A leucine just beyond the end of a β-strand, offering both its backbone and a greasy side chain, marked the binding site on the transport-associated OB type 2 domain-containing protein from Nitrobacteraceae. The binder was a nanobody of 126 residues. Nothing here was measured: every structure and outcome was a computed prediction.

The target sequence, possibly a single domain of the protein, was: MLTAIGYRLFHEEGSPGAADVTAVLPKGAKIMAAAVAGDRLVVTLDVGGMTEIHTFDAHTLKPAGRLRFSWEP

The starting nanobody was: QVQLQESGGGLVAAGGSLRLSCAASGNFVVLLDAGWYRQAPGKERELVASININGKTDYADSVKGRFTISRDNAKNTVYLAMASLKPEDTAVYYCAATVAVIGADGRRKLTLEDYWGQGTQVTVSS

In silico complex, binder last:
Amino acid sequence: MLTAIGYRLFHEEGSPGAADVTAVLPKGAKIMAAAVAGDRLVVTLDVGGMTEIHTFDAHTLKPAGRLRFSWEP
Amino acid sequence: QVQLQESGGGLVAAGGSLRLSCAASGNFVVLLDAGWYRQAPGKERELVASININGKTDYADSVKGRFTISRDNAKNTVYLAMASLKPEDTAVYYCAATVAVIGADGRRKLTLEDYWGQGTQVTVSS
Repeated sequence: MLTAIGYRLFHEEGSPGAADVTAVLPKGAKIMAAAVAGDRLVVTLDVGGMTEIHTFDAHTLKPAGRLRFSWEP
Repeated sequence: QVQLQESGGGLVAAGGSLRLSCAASGNFVVLLDAGWYRQAPGKERELVASININGKTDYADSVKGRFTISRDNAKNTVYLAMASLKPEDTAVYYCAATVAVIGADGRRKLTLEDYWGQGTQVTVSS
């Protein structure tokens, strides 16, 4: 039985975040890259000159993790 | 702003092959779960194949062994390779996908949105 899109689009029973499938990024963030890894959406940000990687559940957009890196320009 | 752009349809002889492509366009969009539907004249739209974000695939019984869905995440593109085509495969094929849209309209926002392509005609002649 085919379920990937049909499940999400047609019969999703209000999974956490489905009715409000929106997440807010940090103030001052510039989006540098975004990709999928496993079941996570991975967003690379520049926040005040620092690189941050924020991950989200790809179906609910609940935050799943955050890594921060410092760079020398 | 976000569009799913389909290509690769056309006229082909029975037994032939085609490859459909569906590319998500837009700035900072990420293709998540995706699939292909088709609708033949006088028939209801049916799900043909799907692929999730992990690359797991599923197929309608009528196309198993002949069609292959795949994805290229670097290009935000999903493909449907169709082989051993039959006149019964004649239909308009629609790409459908859930897309993560990041930073739309200059906002610091991440949203999941569902899109459909405009459809591409596949005609298999006997």

Residues were numbered sequentially along each chain, without an antibody numbering scheme. In the starting model, CDR3 ran alongside the target strand, with binder R108, L110 and L112 making backbone hydrogen bonds to target L25 (the leucine above), A23 and V21, respectively. Binder V30, A100 and I102 covered a hydrophobic surface that included target I31, A34 and L41, while CDR2 reached target G38 and D39. Each candidate was made from, and compared with, the best nanobody so far, termed the working design.

The first candidate, I102F in CDR3, left the modelled interface about the same. The isoleucine had rested on target I31, and the phenylalanine also reached A34 and V43, while binder I53 picked up target H59. The patch appeared to have room for an aromatic ring, but the wider coverage brought no clear benefit, and the mutation was not kept.

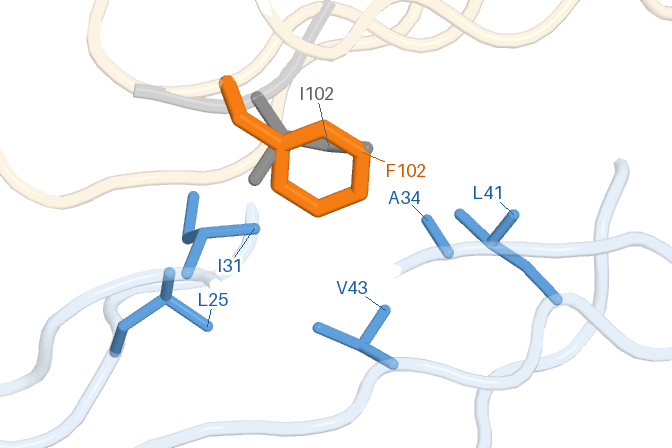
I102F beside target I31, A34 and V43, with the old side chain in gray, the new one in orange and target residues in blue. Here and below, any dashes link polar atoms that lie close in one sampled model; the text follows the consensus of the predictions, so the two can differ.

S50D, in CDR2, also made no appreciable difference and was set aside. The serine had no steady partner, whereas the aspartate lay against target I5. Binder D33 met I5 too, and binder T98 formed a hydrogen bond to target R8. A carboxylate is a poor match for an aliphatic side chain, which may have offset these additions.

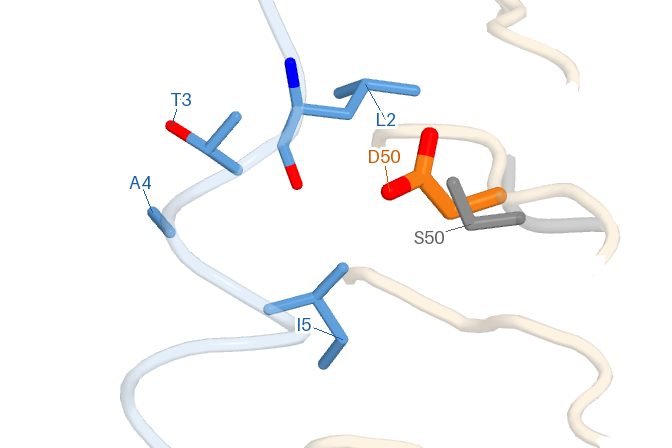
S50D with target L2, T3, A4 and I5.

With I53R/R108P/D114I, the modelled interface deteriorated. In the working design, I53 of CDR2 had touched target D39. In CDR3, R108 had hydrogen-bonded to target L25 and lain along L25 and K27, and D114 had touched target L9. The candidate could not be placed on the target with confidence, so its contacts were unknown and no single mutation could be blamed. It was discarded.

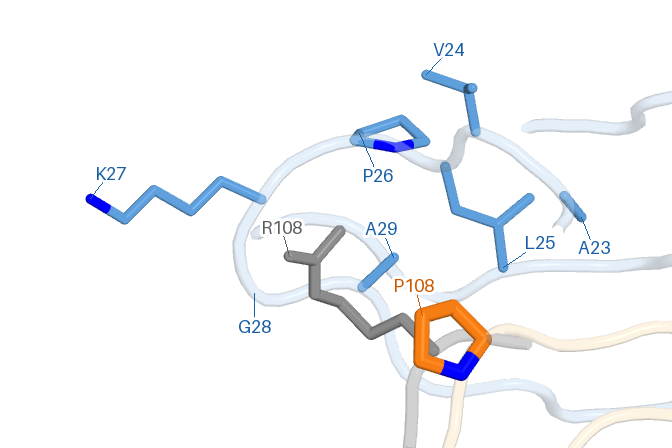
R108P with the target segment from A23 to A29.

L110N, in CDR3, caused the modelled interface to deteriorate and was not retained. The leucine had paired with the backbone of target A23 while its side chain sat among target A23, L41, F56 and L61. No reliable pose emerged with asparagine. Because asparagine is similar in size and has the same backbone groups, the likely cause was its polar amide, which would give up water in a hydrophobic pocket with little in return.

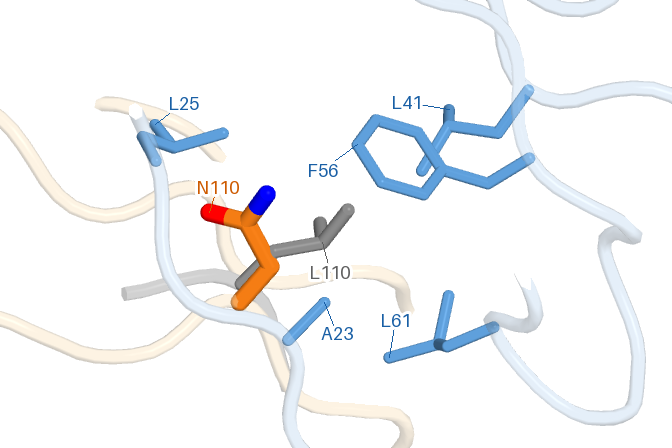
L110N laid onto the working design's pose, among target A23, L25, L41, F56 and L61.

The pair L32N/I102T likewise led to a deterioration, and the starting design stayed in place. Binder L32, in CDR1, had leaned on target A58, and I102, in CDR3, on target I31. The new complex was too uncertain for contacts to be assigned. Both mutations put polar groups where nonpolar surfaces had met, a plausible cost, although their effects could not be separated.

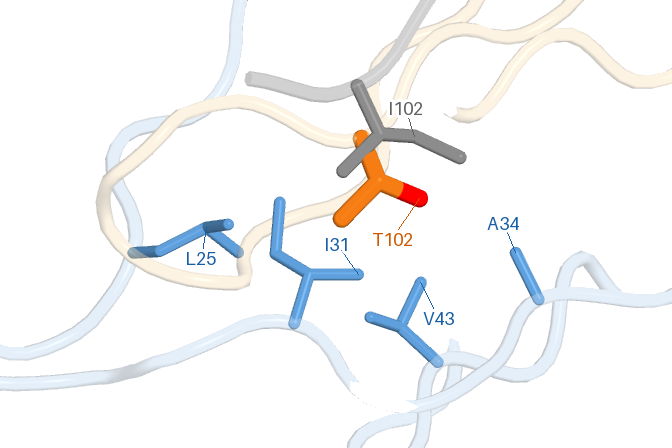
I102T superimposed on the working design's pose, near target L25, I31, A34 and V43.

When N54G/R108P was tried, the modelled interface again deteriorated, and the candidate was dropped. Binder N54, in CDR2, had touched target G38, and R108 had engaged target L25 and K27, but the mutant had no dependable placement. Glycine loosens a backbone and proline restricts it, so either might have reshaped its loop. R108P had now appeared in two unfavorable candidates, but in neither was it alone.

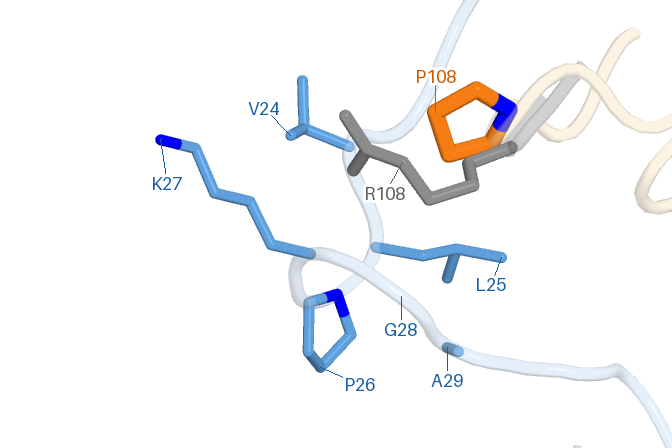
R108P alongside target V24, L25, P26, K27, G28 and A29.

E113K, in CDR3, improved the modelled interface and became the working design. The glutamate had lacked a consistent partner, whereas the lysine lay against target D20, just before the paired strand. Exchanging a negative charge for a positive one beside an aspartate probably made the local electrostatics more favorable, though no salt bridge was seen. Elsewhere, binder D33 met target F10 and binder N52 met target I5, while binder T111 left target T22.

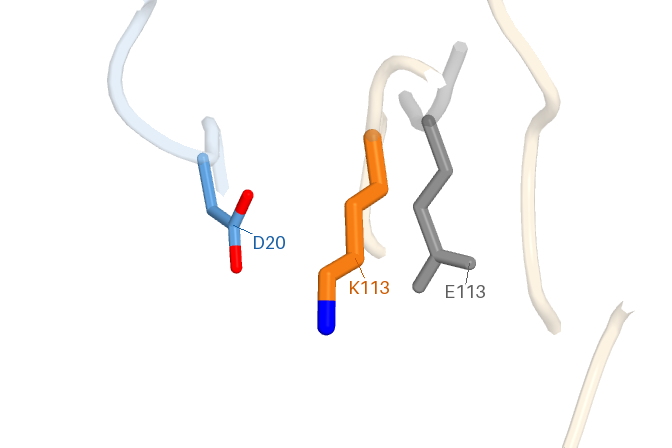
E113K and target D20.

On adding A100I/I102L/R108P, all in CDR3, the modelled interface improved greatly, and the three mutations were carried forward with E113K. Binder I100 kept the alanine's contact with target L41 and extended to L61, while L102 held target I31 and added A34. P108 gave up the arginine's side-chain hydrogen bonds to target L25 and P26 and its packing along L25 to K27, resting instead on target A29. The backbone bond to L25 survived, as proline can still accept one through its carbonyl.

Nearby, binder L110 settled against target A23 and L25. Binder I53 also reached target H59, whereas V30 drew back from target A34 and L41, and N52 from target I5. Fuller aliphatic packing and a stiffer loop may together have seated CDR3 better, but no one mutation could be credited. R108P was evidently compatible with a favorable interface in this setting, despite the earlier candidates that contained it.

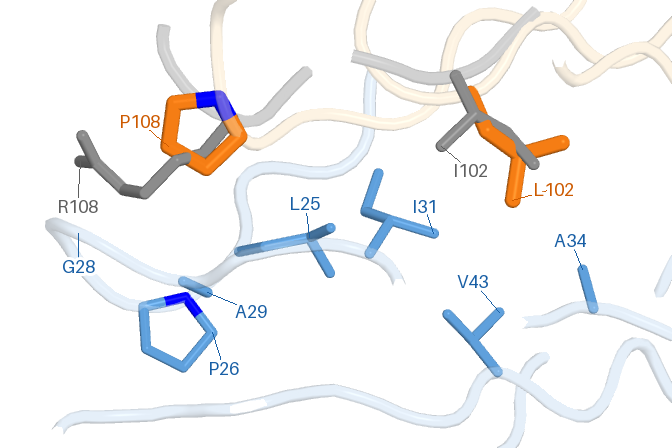
R108P and I102L with target L25, P26, A29, I31, A34 and V43.

V30I/V99I brought a further improvement and joined the working design. In CDR1, V30 had only grazed target A34, V36 and L41, and the isoleucine, larger by one carbon, made steady contact with A34 and V36. Position 99, in CDR3, had no stable target partner before or after. Binder L32 gained target H59 and T111 regained target T22, while I53 lost target H59 and I100 lost target L61. Closer packing at position 30 was the simplest explanation, but an indirect effect of I99 on the loop could not be excluded.

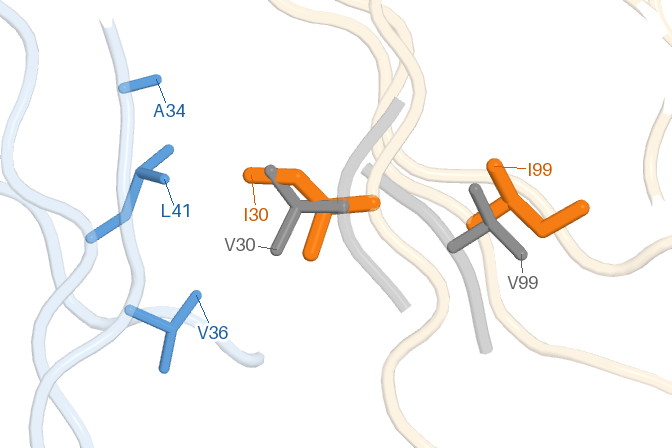
V30I and V99I, shown with target A34, V36 and L41.

After I53Y/A104N, the modelled interface was essentially unchanged, and neither mutation was adopted. In CDR2, I53 had by now come to rest on target V36, and the tyrosine spread over V36, G38, D39 and H59. In CDR3, A104 had made no regular contact, whereas the asparagine touched target K30 and I31 and hydrogen-bonded to the I31 backbone. Binder R107 engaged target V24 and the L25 backbone, and D33 met target H59. Binder I30 lost target V36 and T111 lost target T22, so the gains may partly have displaced existing interactions.

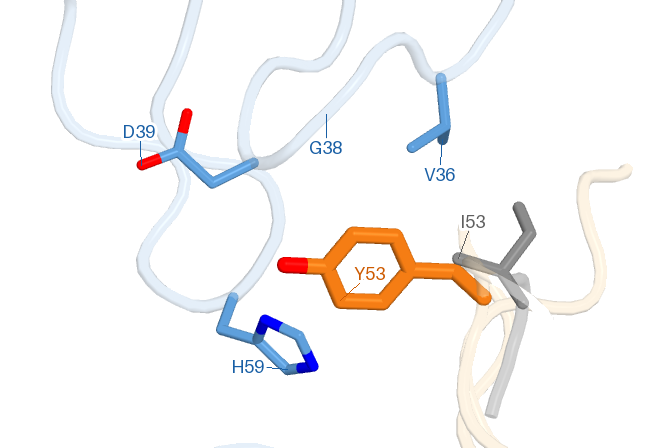
I53Y with target V36, G38, D39 and H59.

N54R/A104N neither improved nor worsened the modelled interface, leaving the working design as it was. Binder N54 had merely brushed target G38, and the arginine formed a salt bridge with target D39. N104 repeated its contacts with target K30 and I31, binder R107 reached target V24, L25 and K27, and T111 again left target T22. Salt bridges at a protein surface often do little more than repay the cost of shedding water, which may have applied here.

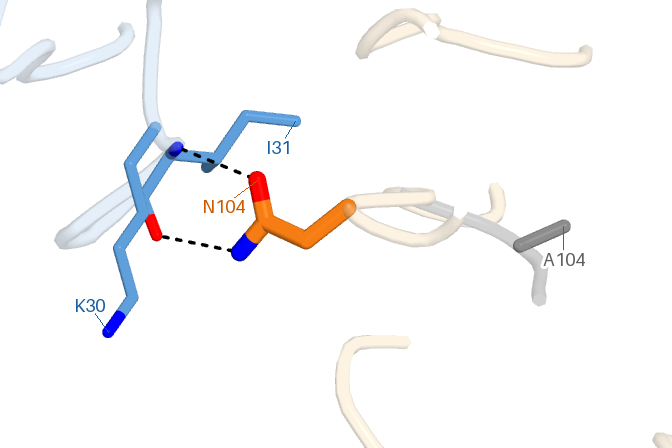
A104N near target K30 and I31, with the old binder laid onto the new pose.

A104N alone gave a modelled interface on a par with the working design and was not kept. Unlike alanine, the asparagine again met target K30 and I31 and bonded to the I31 backbone, with the same gains at binder R107 and the same loss at T111. This suggested that A104N had not been masking a benefit from its partner in either double mutant. Its hydrogen bond perhaps only replaced one to water.

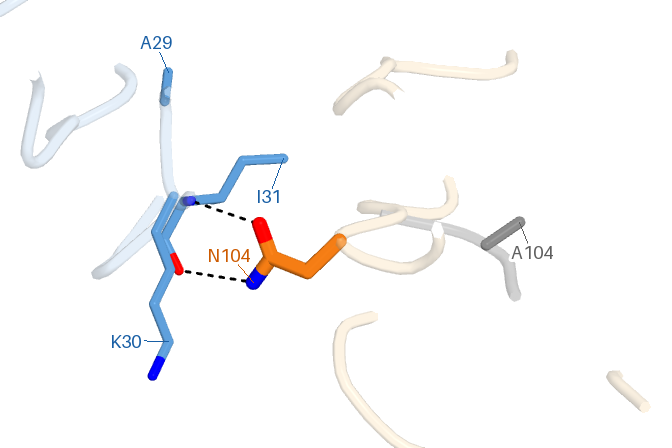
A104N with target A29, K30 and I31, the old binder superimposed on the new pose.

By itself, I53Y was similarly neutral and was passed over. The tyrosine preserved the isoleucine's contact with target V36 and added G38, D39 and H59, this time with no losses elsewhere. Displaced interactions therefore could not account for its lack of effect, and the contacts did not explain why the broader footprint brought nothing.

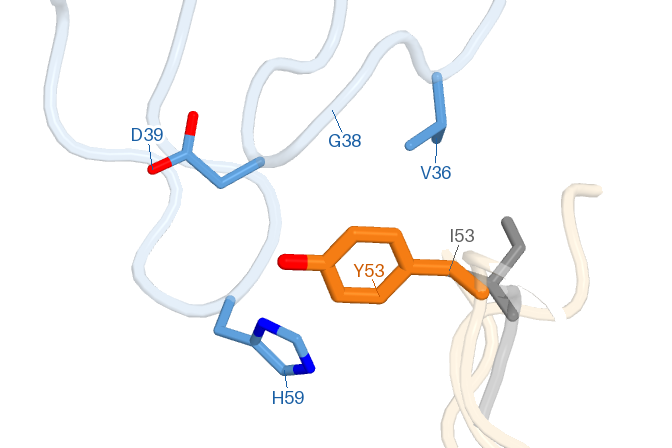
Isoleucine and tyrosine at binder position 53, beside target V36, G38, D39 and H59.

With A104N/K109R, both in CDR3, the modelled interface held steady, and the working design was retained. N104 made its usual contacts with target K30 and I31, R109 lay on target T22 just as the lysine had, and binder P108 gained target L25. One long, positively charged side chain apparently served as well as the other at position 109.

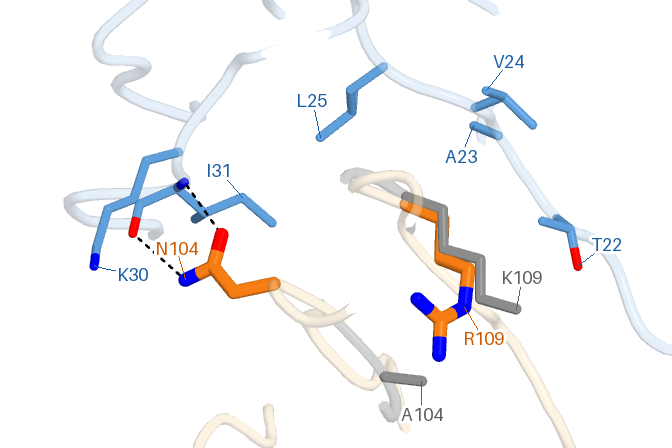
K109R and A104N with target T22 to L25, K30 and I31.

L32P, in CDR1, made the modelled interface deteriorate sharply and was rejected. The leucine had sat against target A58 and H59, which the proline scarcely reached. CDR3 was affected too: L102 lost target A34 and L110 lost its packing against target A23, although P108 gained target L25 and T111 gained target D20. Proline is shorter than leucine and constrains the backbone, so it probably both vacated the contact and distorted CDR1.

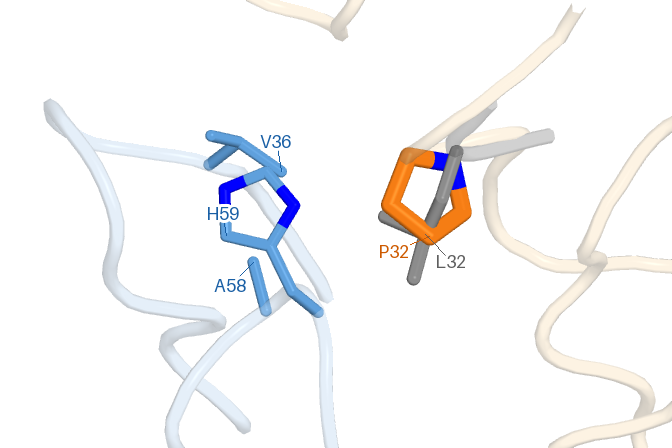
L32P with target V36, A58 and H59.

For L32K/I100M/G103N, the deterioration of the modelled interface was also large, and the candidate was abandoned. Binder L32 had covered target A58 and H59, while in CDR3, I100 had rested on target L41 and G103 had skimmed target I31. No trustworthy pose was obtained for the mutant. A charge at position 32, a more flexible side chain at 100 or the loss of glycine's backbone freedom could each have contributed. Every candidate that replaced L32 fared worse, although only L32P isolated that position.

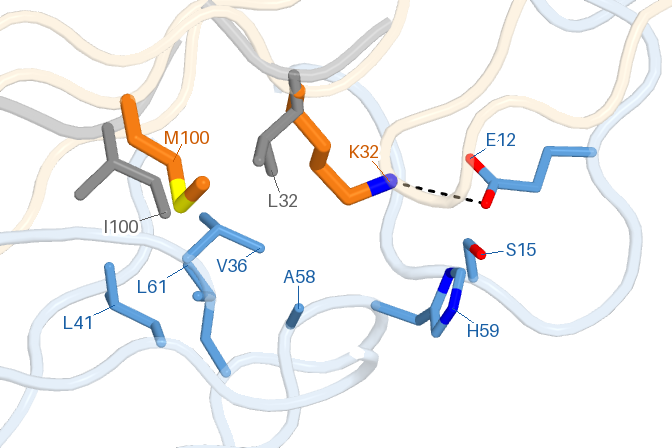
L32K and I100M with target residues including V36, L41, A58, H59 and L61.

The best design overall was V30I/V99I/A100I/I102L/R108P/E113K. Its modelled interface was greatly improved over the start and was predicted with moderate confidence.

Its sequence was: QVQLQESGGGLVAAGGSLRLSCAASGNFVILLDAGWYRQAPGKERELVASININGKTDYADSVKGRFTISRDNAKNTVYLAMASLKPEDTAVYYCAATIIVLGADGRPKLTLKDYWGQGTQVTVSS

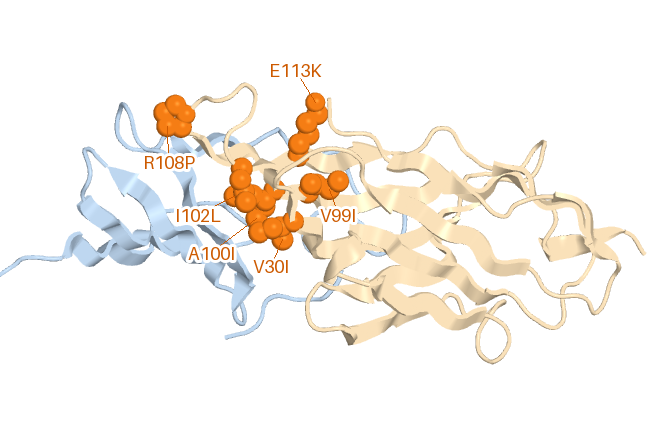
The final complex, with the target in pale blue, the binder in pale orange and the side chains that differ from the start as orange spheres.

The predictions favored a binder whose CDR3 paired with the backbone of target V21, A23 and L25 through positions 112, 110 and 108, and covered the adjoining surface with aliphatic side chains. Leucine at 110 lay among target A23, L25, V43 and F56, and leucine at 32 covered target A58 and H59. Binder I30, I100 and L102 suited the patch formed by target I31, A34, V36 and L41, and proline fitted at 108, although all four were adopted only in combinations. Lysine was preferred to glutamate at 113, beside target D20. In the final model, binder Y37 and its neighbors also surrounded target F10, and D114 formed a salt bridge with target R8, but neither interaction was probed in that design.

The predictions disfavored asparagine at 110 and proline at 32 and, less certainly, polar or charged replacements at 32 and 102. Aromatic rings at 53 or 102 and polar additions at 50, 54 or 104 widened the contact without a predicted benefit. What the models rewarded was close aliphatic packing around the paired strand, with a complementary charge at its end.